# Designing a minibinder against CheX

The target is CheX from Rhodospirillaceae, a phosphatase specific for the chemotaxis protein CheY. The site considered here is formed by several helices and their neighboring loops.

Target sequence: MPLSTLMSSILRRTRRILLATAAINIDAVERFDGDVSALDLHDITAVGGFGEPIGVRAAFSFDNSLLRALYGRFTADIPVPRGQEDLFCRDTAAEIANMILGTSSGDFPEVGRSIAMTPVIVLTEDRHIDRRHHAVFGTMRVRAPSGRLDVHLLRPRELFDNRLNQLVV

Starting sequence of the 72-residue binder: MSFLEIIEEAFAKAFKGNPKEFRKGMILFRYLRRKIREGEYTKKEKDIFLELKKKLKKFFGDNYDYFYNRFN

All structures and outcomes here are computed from models of the interface, not measured. Each mutant is made from the best design so far, called the template, and compared with it. Substitutions always refer to the binder.

## Helices 1, 2 and 4 of the binder

What happens with Arg34Lys in helix 2 and Phe67Asp in helix 4? The result is a predicted loss. One substitution shortens a basic side chain and the other replaces a ring with an acid. Neither design can be placed reliably on CheX, so contacts cannot explain the difference.

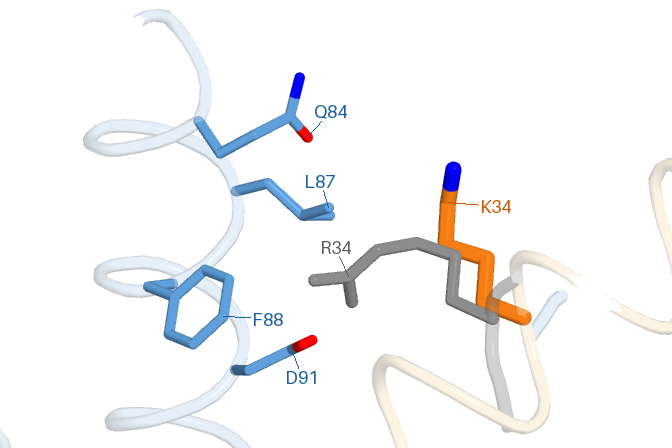
Arg34Lys, with the old side chain gray, the new one orange, and target residues Gln84, Leu87, Phe88 and Asp91 blue. In every panel, a dashed line is a polar contact in that particular model; the discussion ignores those that don't recur across predictions.

How does the starting design respond to Arg34Met with Arg70Thr, in helix 4? The pair is computed to be unfavorable. Both substitutions remove positive charge, but again there is no dependable binding geometry to interpret.

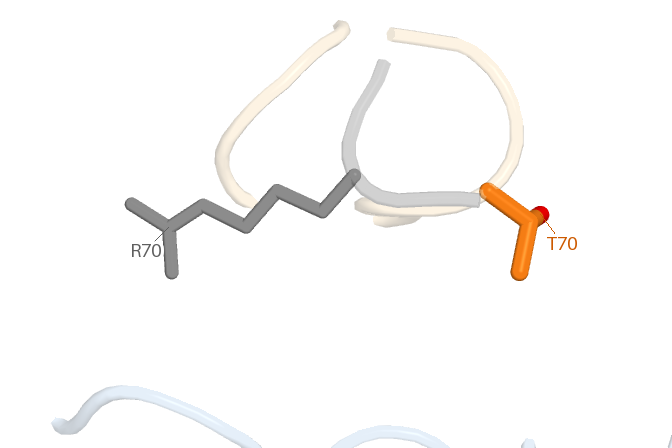
Arg70Thr, with the old binder laid onto the new pose and no target residue near enough to draw.

What follows from Ile6Phe, in helix 1, with Phe67Tyr? A large predicted gain makes this mutant the template. The binder now takes a defined position, with Phe6 against target Ile78 and Pro79, while its Tyr67 makes no lasting contact. A broad ring plausibly suits that nonpolar loop, although neither substitution is tested alone.

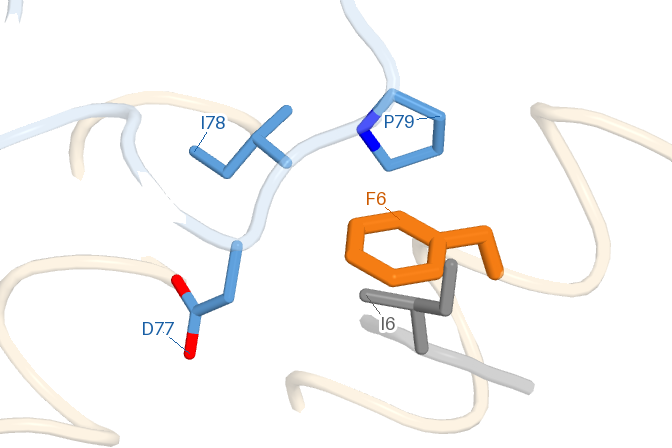
Ile6Phe beside target Asp77, Ile78 and Pro79.

What do Ile27Leu in helix 2, Asp62Lys in a loop and Tyr66Lys in helix 4 do together? They are computed to be favorable, and all are carried forward. Leu27 keeps isoleucine's contacts with target Phe74, Ile78 and Asp91 but gives up Phe88 and Glu95, and binder Leu28 leaves target Ile78. Position 62 stays out of the interface.

Like the tyrosine, Lys66 hydrogen-bonds to target Ser105, and a backbone-to-backbone hydrogen bond with target Met117 replaces simple packing there. That bond may anchor helix 4, but the credit cannot be divided.

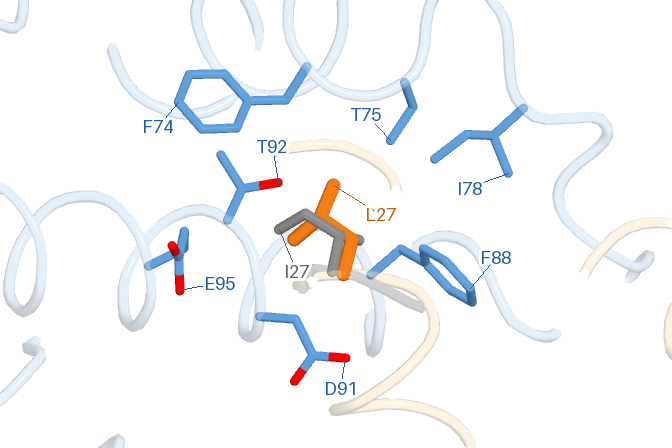
Ile27Leu among target Phe74, Ile78, Phe88, Asp91 and Glu95.

## The face of helix 2

What is the effect of Leu28Lys alone? It brings a large predicted loss. Leu28 rests against target Phe88, whereas the lysine mutant has no reliable placement. The likely cause is the cost of putting a charge against a hydrophobic patch.

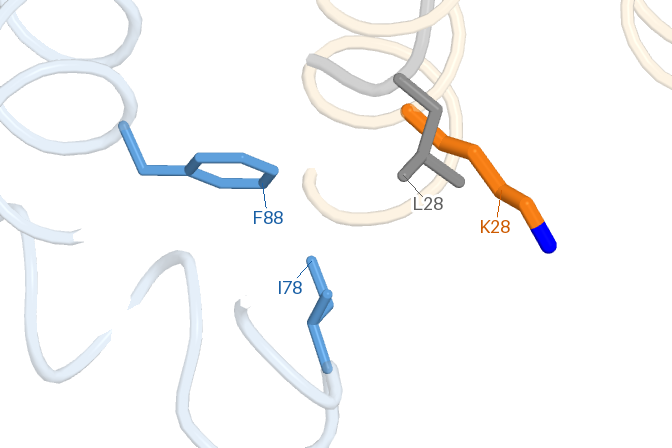
Leu28Lys next to target Ile78 and Phe88.

How does Arg30Ile fare? It is computed to be strongly unfavorable, and the binding geometry becomes uncertain. Arg30 lies along target Asp91, Ala94 and Glu95, forming a salt bridge with the last. Short, nonpolar isoleucine presumably offers these acids nothing in its place.

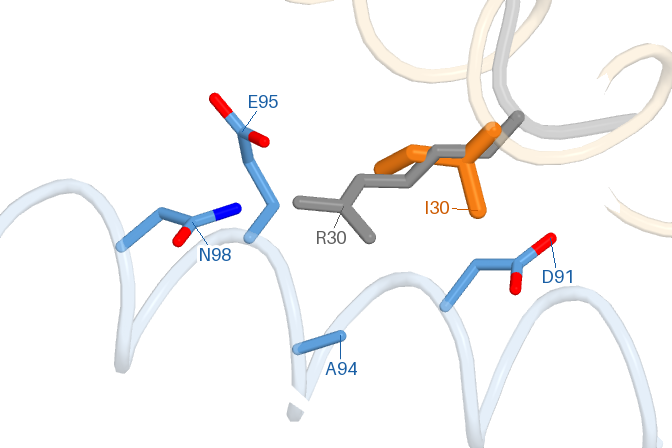
Arg30Ile laid onto the template's pose, near target Asp91, Ala94, Glu95 and Asn98.

What comes of Leu27Thr with Asp65Phe, in helix 4? The predicted loss is large. Leucine's contacts with target Phe74 and Asp91 vanish, and threonine touches Ile78 and Phe88. Binder Leu28 regains target Ile78, but binder Arg23 loses target Thr21 and Met99, and binder Met26 loses target Glu95. Since position 65 has no steady contact either way, the smaller, more polar residue at 27 is the likelier cause.

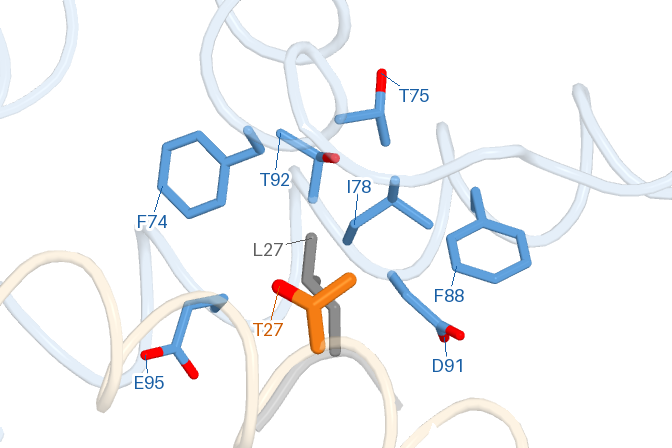
Leu27Thr among target Phe74, Ile78, Phe88 and Asp91.

What about Arg23Ala in helix 2 with Tyr68Ser in helix 4? This is a predicted gain, and both join the template. Arg23 touches target Thr21, Phe74 and Met99, of which alanine keeps only Phe74. Binder Pro19, Lys20 and Phe22 now reach target Ala20, Thr21 and Met99 respectively, though binder Phe3 and Arg30 lose target Ile78 and Ala94. A small residue may let the start of helix 2 settle closer. Position 68 lies outside the interface but could contribute indirectly.

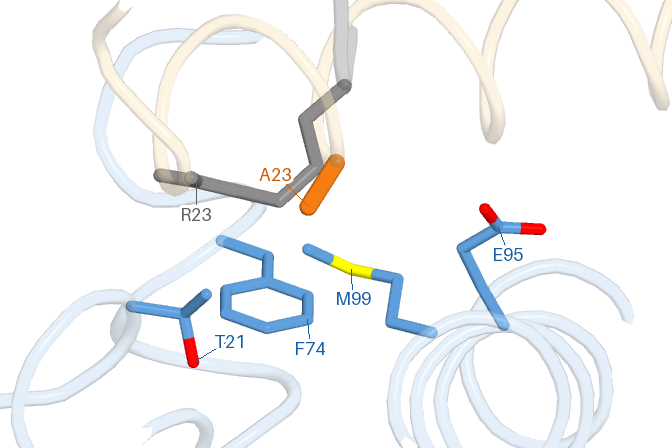
Arg23Ala near target Thr21, Phe74, Glu95 and Met99.

What does Arg30Tyr do? It is computed to be favorable and is kept. Tyrosine gives up the salt bridge to target Glu95, but lies against Asp91 and Glu95 and hydrogen-bonds to Glu95 and Asn98. Elsewhere, binder Phe3 recovers target Ile78, and binder Phe22 leaves target Met99. Taken with the isoleucine result, this suggests that position 30 needs reach and a hydrogen-bonding tip more than a charge.

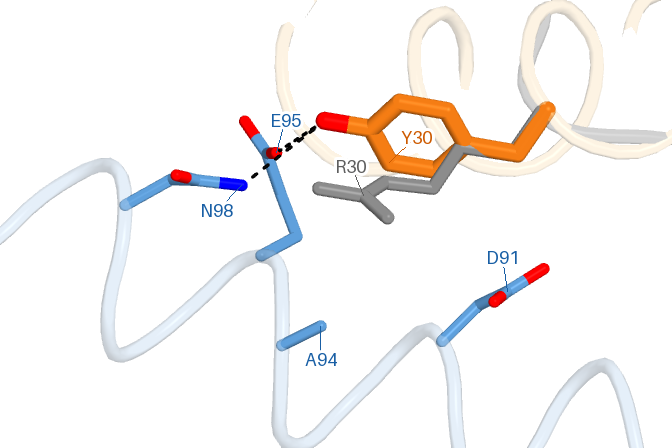
Arg30Tyr beside target Asp91, Ala94, Glu95 and Asn98.

## Helix 4 and the start of helix 2

How do Phe59Val in helix 3 and Arg70Glu affect the template? They give a large predicted loss, with no trustworthy placement. Arg70 forms a salt bridge with target Glu95 and touches Asn98, so a glutamate would probably be repelled. Phe59 has no steady contact with CheX, but shrinking it might also disturb the binder's fold.

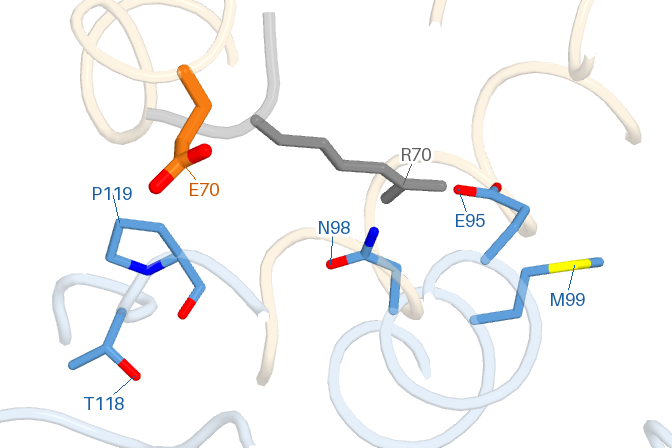
Arg70Glu laid onto the template's pose, near target Glu95, Asn98, Met99 and Pro119.

What results from Pro19Leu, Leu28His and Asp65Ile? The combination is computed to be strongly unfavorable. Position 19 still meets target Ala20, position 28 still meets target Ile78 and Phe88, and position 65 remains uninvolved. Binder Phe3, however, loses target Ile78 and Pro79. Polar histidine may suit that patch poorly, though the contacts only partly explain so large a change.

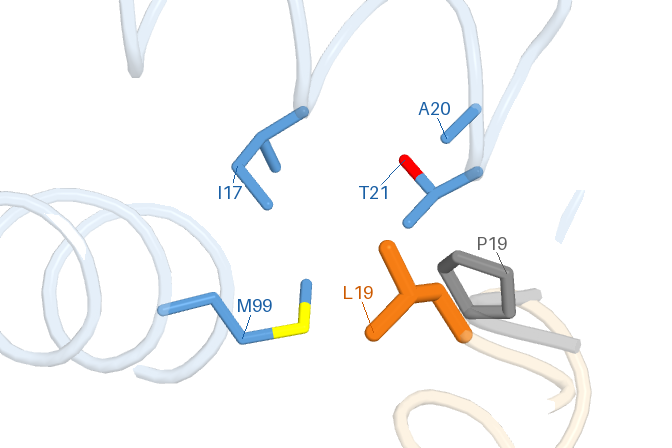
Pro19Leu near target Ile17, Ala20, Thr21 and Met99.

Where does Lys20Tyr with Tyr67Ile lead? The prediction is essentially unchanged, so the template stays. Lys20 touches target Thr21 and sits near the like charge of Arg73. Tyr20 contacts both, adds target Phe74 and hydrogen-bonds to the Arg73 backbone, while binder Lys24 also reaches Phe74.

In the template, Tyr67 by now touches target Gly102 and Met117 and hydrogen-bonds to the Gly102 backbone. Isoleucine keeps only Met117, so a gain at one position may cancel a loss at the other.

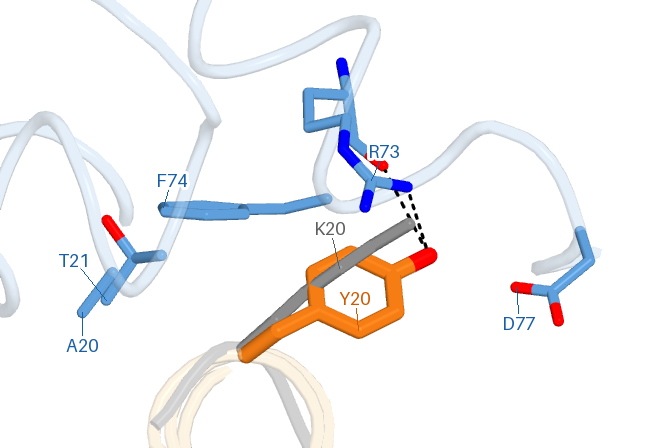
Lys20Tyr beside target Thr21, Arg73 and Phe74.

## Around the target's Ile78 loop

What changes with Lys24Gln and Glu38Lys in helix 2, plus Asp47Glu in helix 3? The computed effect is about neutral, and none is kept. Position 24 stays against target Ile78 and trades a salt bridge with Asp77 for hydrogen bonds to Asp77 and the Phe74 backbone. Binder Phe3 and Leu28 lose target Ile78, while positions 38 and 47 remain off the interface. A neutral polar residue at 24 appears to be tolerated.

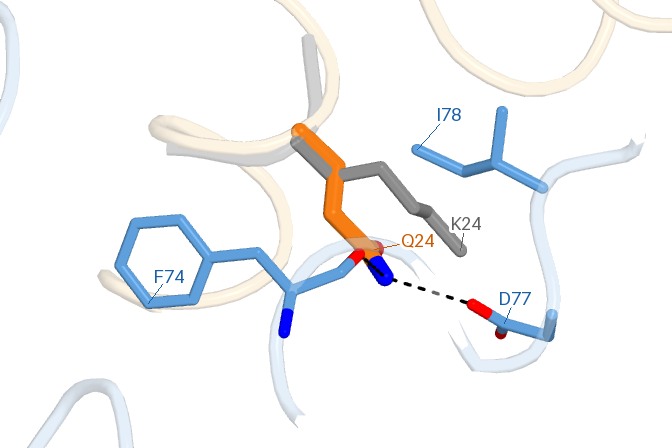
Lys24Gln beside target Phe74, Asp77 and Ile78.

How do Pro19Leu and Leu28His behave with binder Asp65 left in place? They again produce a large predicted loss, so the earlier one does not require Asp65Ile. Leu19 adds target Met99, His28 adds a hydrogen bond to the target's Pro79 backbone, and binder Lys24 reaches target Phe74. Yet binder Phe3 loses target Ile78, and binder Arg34 loses its hydrogen bond to target Gln84. Either substitution could be shifting helix 2, and added contacts need not mean a better fit.

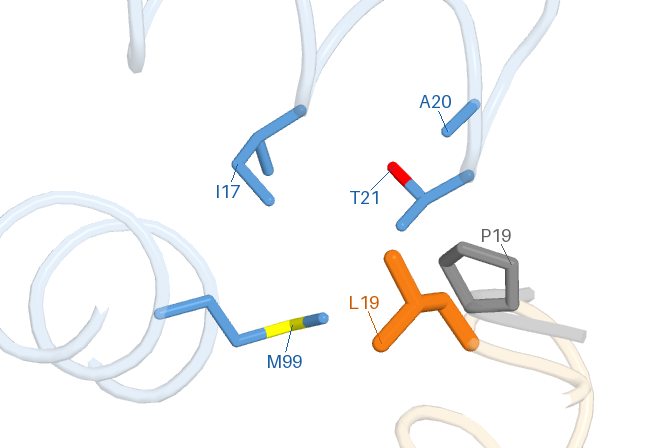
Pro19Leu with target Ile17, Ala20, Thr21 and Met99.

What is the outcome of Phe6Leu, Arg34Gln and, in helix 4, Asn69Glu? They are computed to be highly unfavorable, leaving the binder's position unresolved. In the template, Phe6 covers target Asp77, Ile78 and Pro79, and binder Asn69 touches target Pro119. Binder Arg34 hydrogen-bonds to target Gln84, leans on Leu87 and forms a salt bridge with Asp91. Losing the ring or the salt bridge could explain the result, but no substitution is isolated.

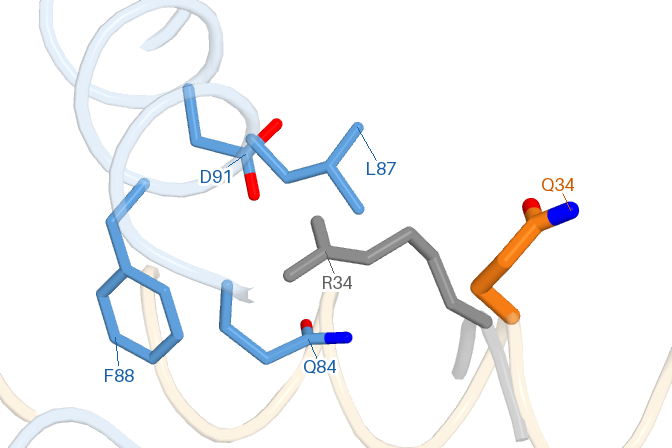
Arg34Gln laid onto the template's pose, near target Gln84, Leu87, Phe88 and Asp91.

What if Leu28His is paired with Arg70Glu? A large loss is predicted, and no dependable complex emerges. The mutant replaces both the leucine against target Ile78 and Phe88 and the arginine paired with target Glu95. This agrees with earlier mutants carrying either substitution, without showing which costs more.

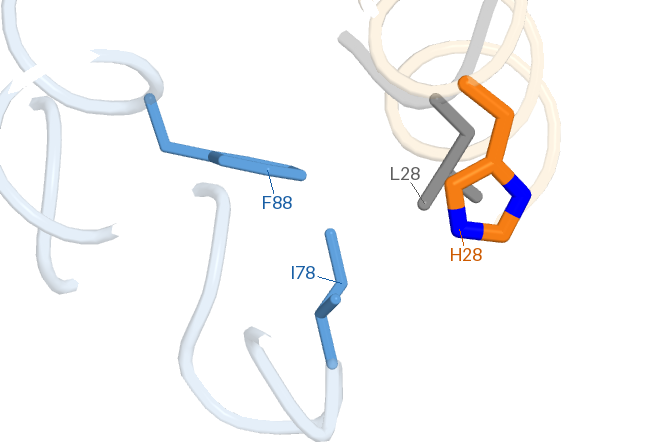
Leu28His laid onto the template's pose, beside target Ile78 and Phe88.

How does a mutant with Phe6Tyr, Lys20Asp and Arg70His compare? It is computed to be far less favorable and cannot be placed with confidence. Tyr6 would bring a hydroxyl to the target's Ile78 loop, Asp20 would shorten the side chain touching target Thr21 and reverse its charge, and His70 would probably lose the salt bridge to target Glu95. Any of these may contribute.

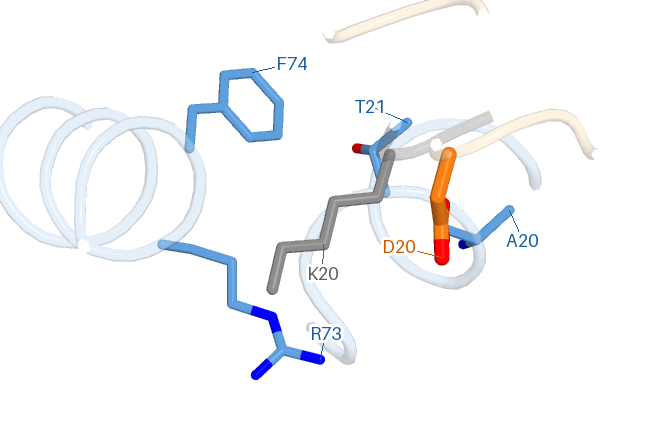
Lys20Asp laid onto the template's pose, near target Ala20, Thr21, Arg73 and Phe74.

## The whole interface

The best design is the template established by Arg30Tyr, which also carries Ile6Phe, Arg23Ala, Ile27Leu, Asp62Lys, Tyr66Lys, Phe67Tyr and Tyr68Ser. It shows a large predicted gain over the start, with a confidently modelled interface.

Its sequence: MSFLEFIEEAFAKAFKGNPKEFAKGMLLFYYLRRKIREGEYTKKEKDIFLELKKKLKKFFGKNYDKYSNRFN

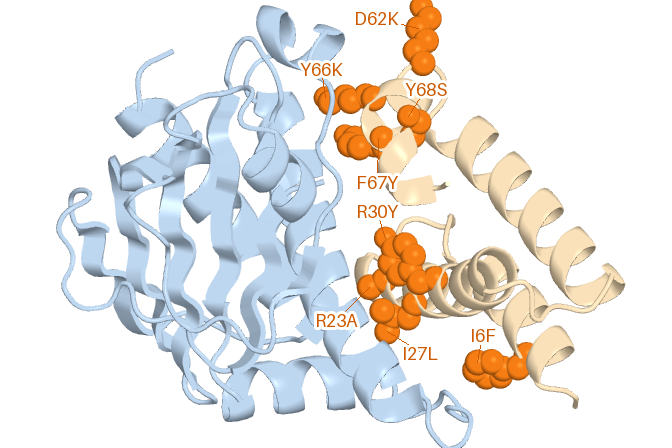
The final complex, with the target pale blue, the binder pale orange and side chains that differ from the start as orange spheres.

The predictions favor a binder that covers the target's Phe74, Ile78, Pro79 and Phe88 with nonpolar side chains: phenylalanine at 3 and 6, leucine at 27 and 28, and probably a small residue at 23. Beside this patch, target Asp91 and Glu95 are best matched by long hydrogen-bond donors, with tyrosine at binder position 30 and arginine at 34 and 70. In helix 4, Lys66 and Tyr67 add hydrogen bonds to the target's backbone.

The clearest things to avoid, each tested alone, are lysine at 28 and isoleucine at 30, which suggests keeping charge off the hydrophobic patch and short nonpolar residues away from the acids. With less certainty, the combined mutants also argue against a small polar residue at 27, histidine at 28, and replacing Phe6, Arg34 or Arg70.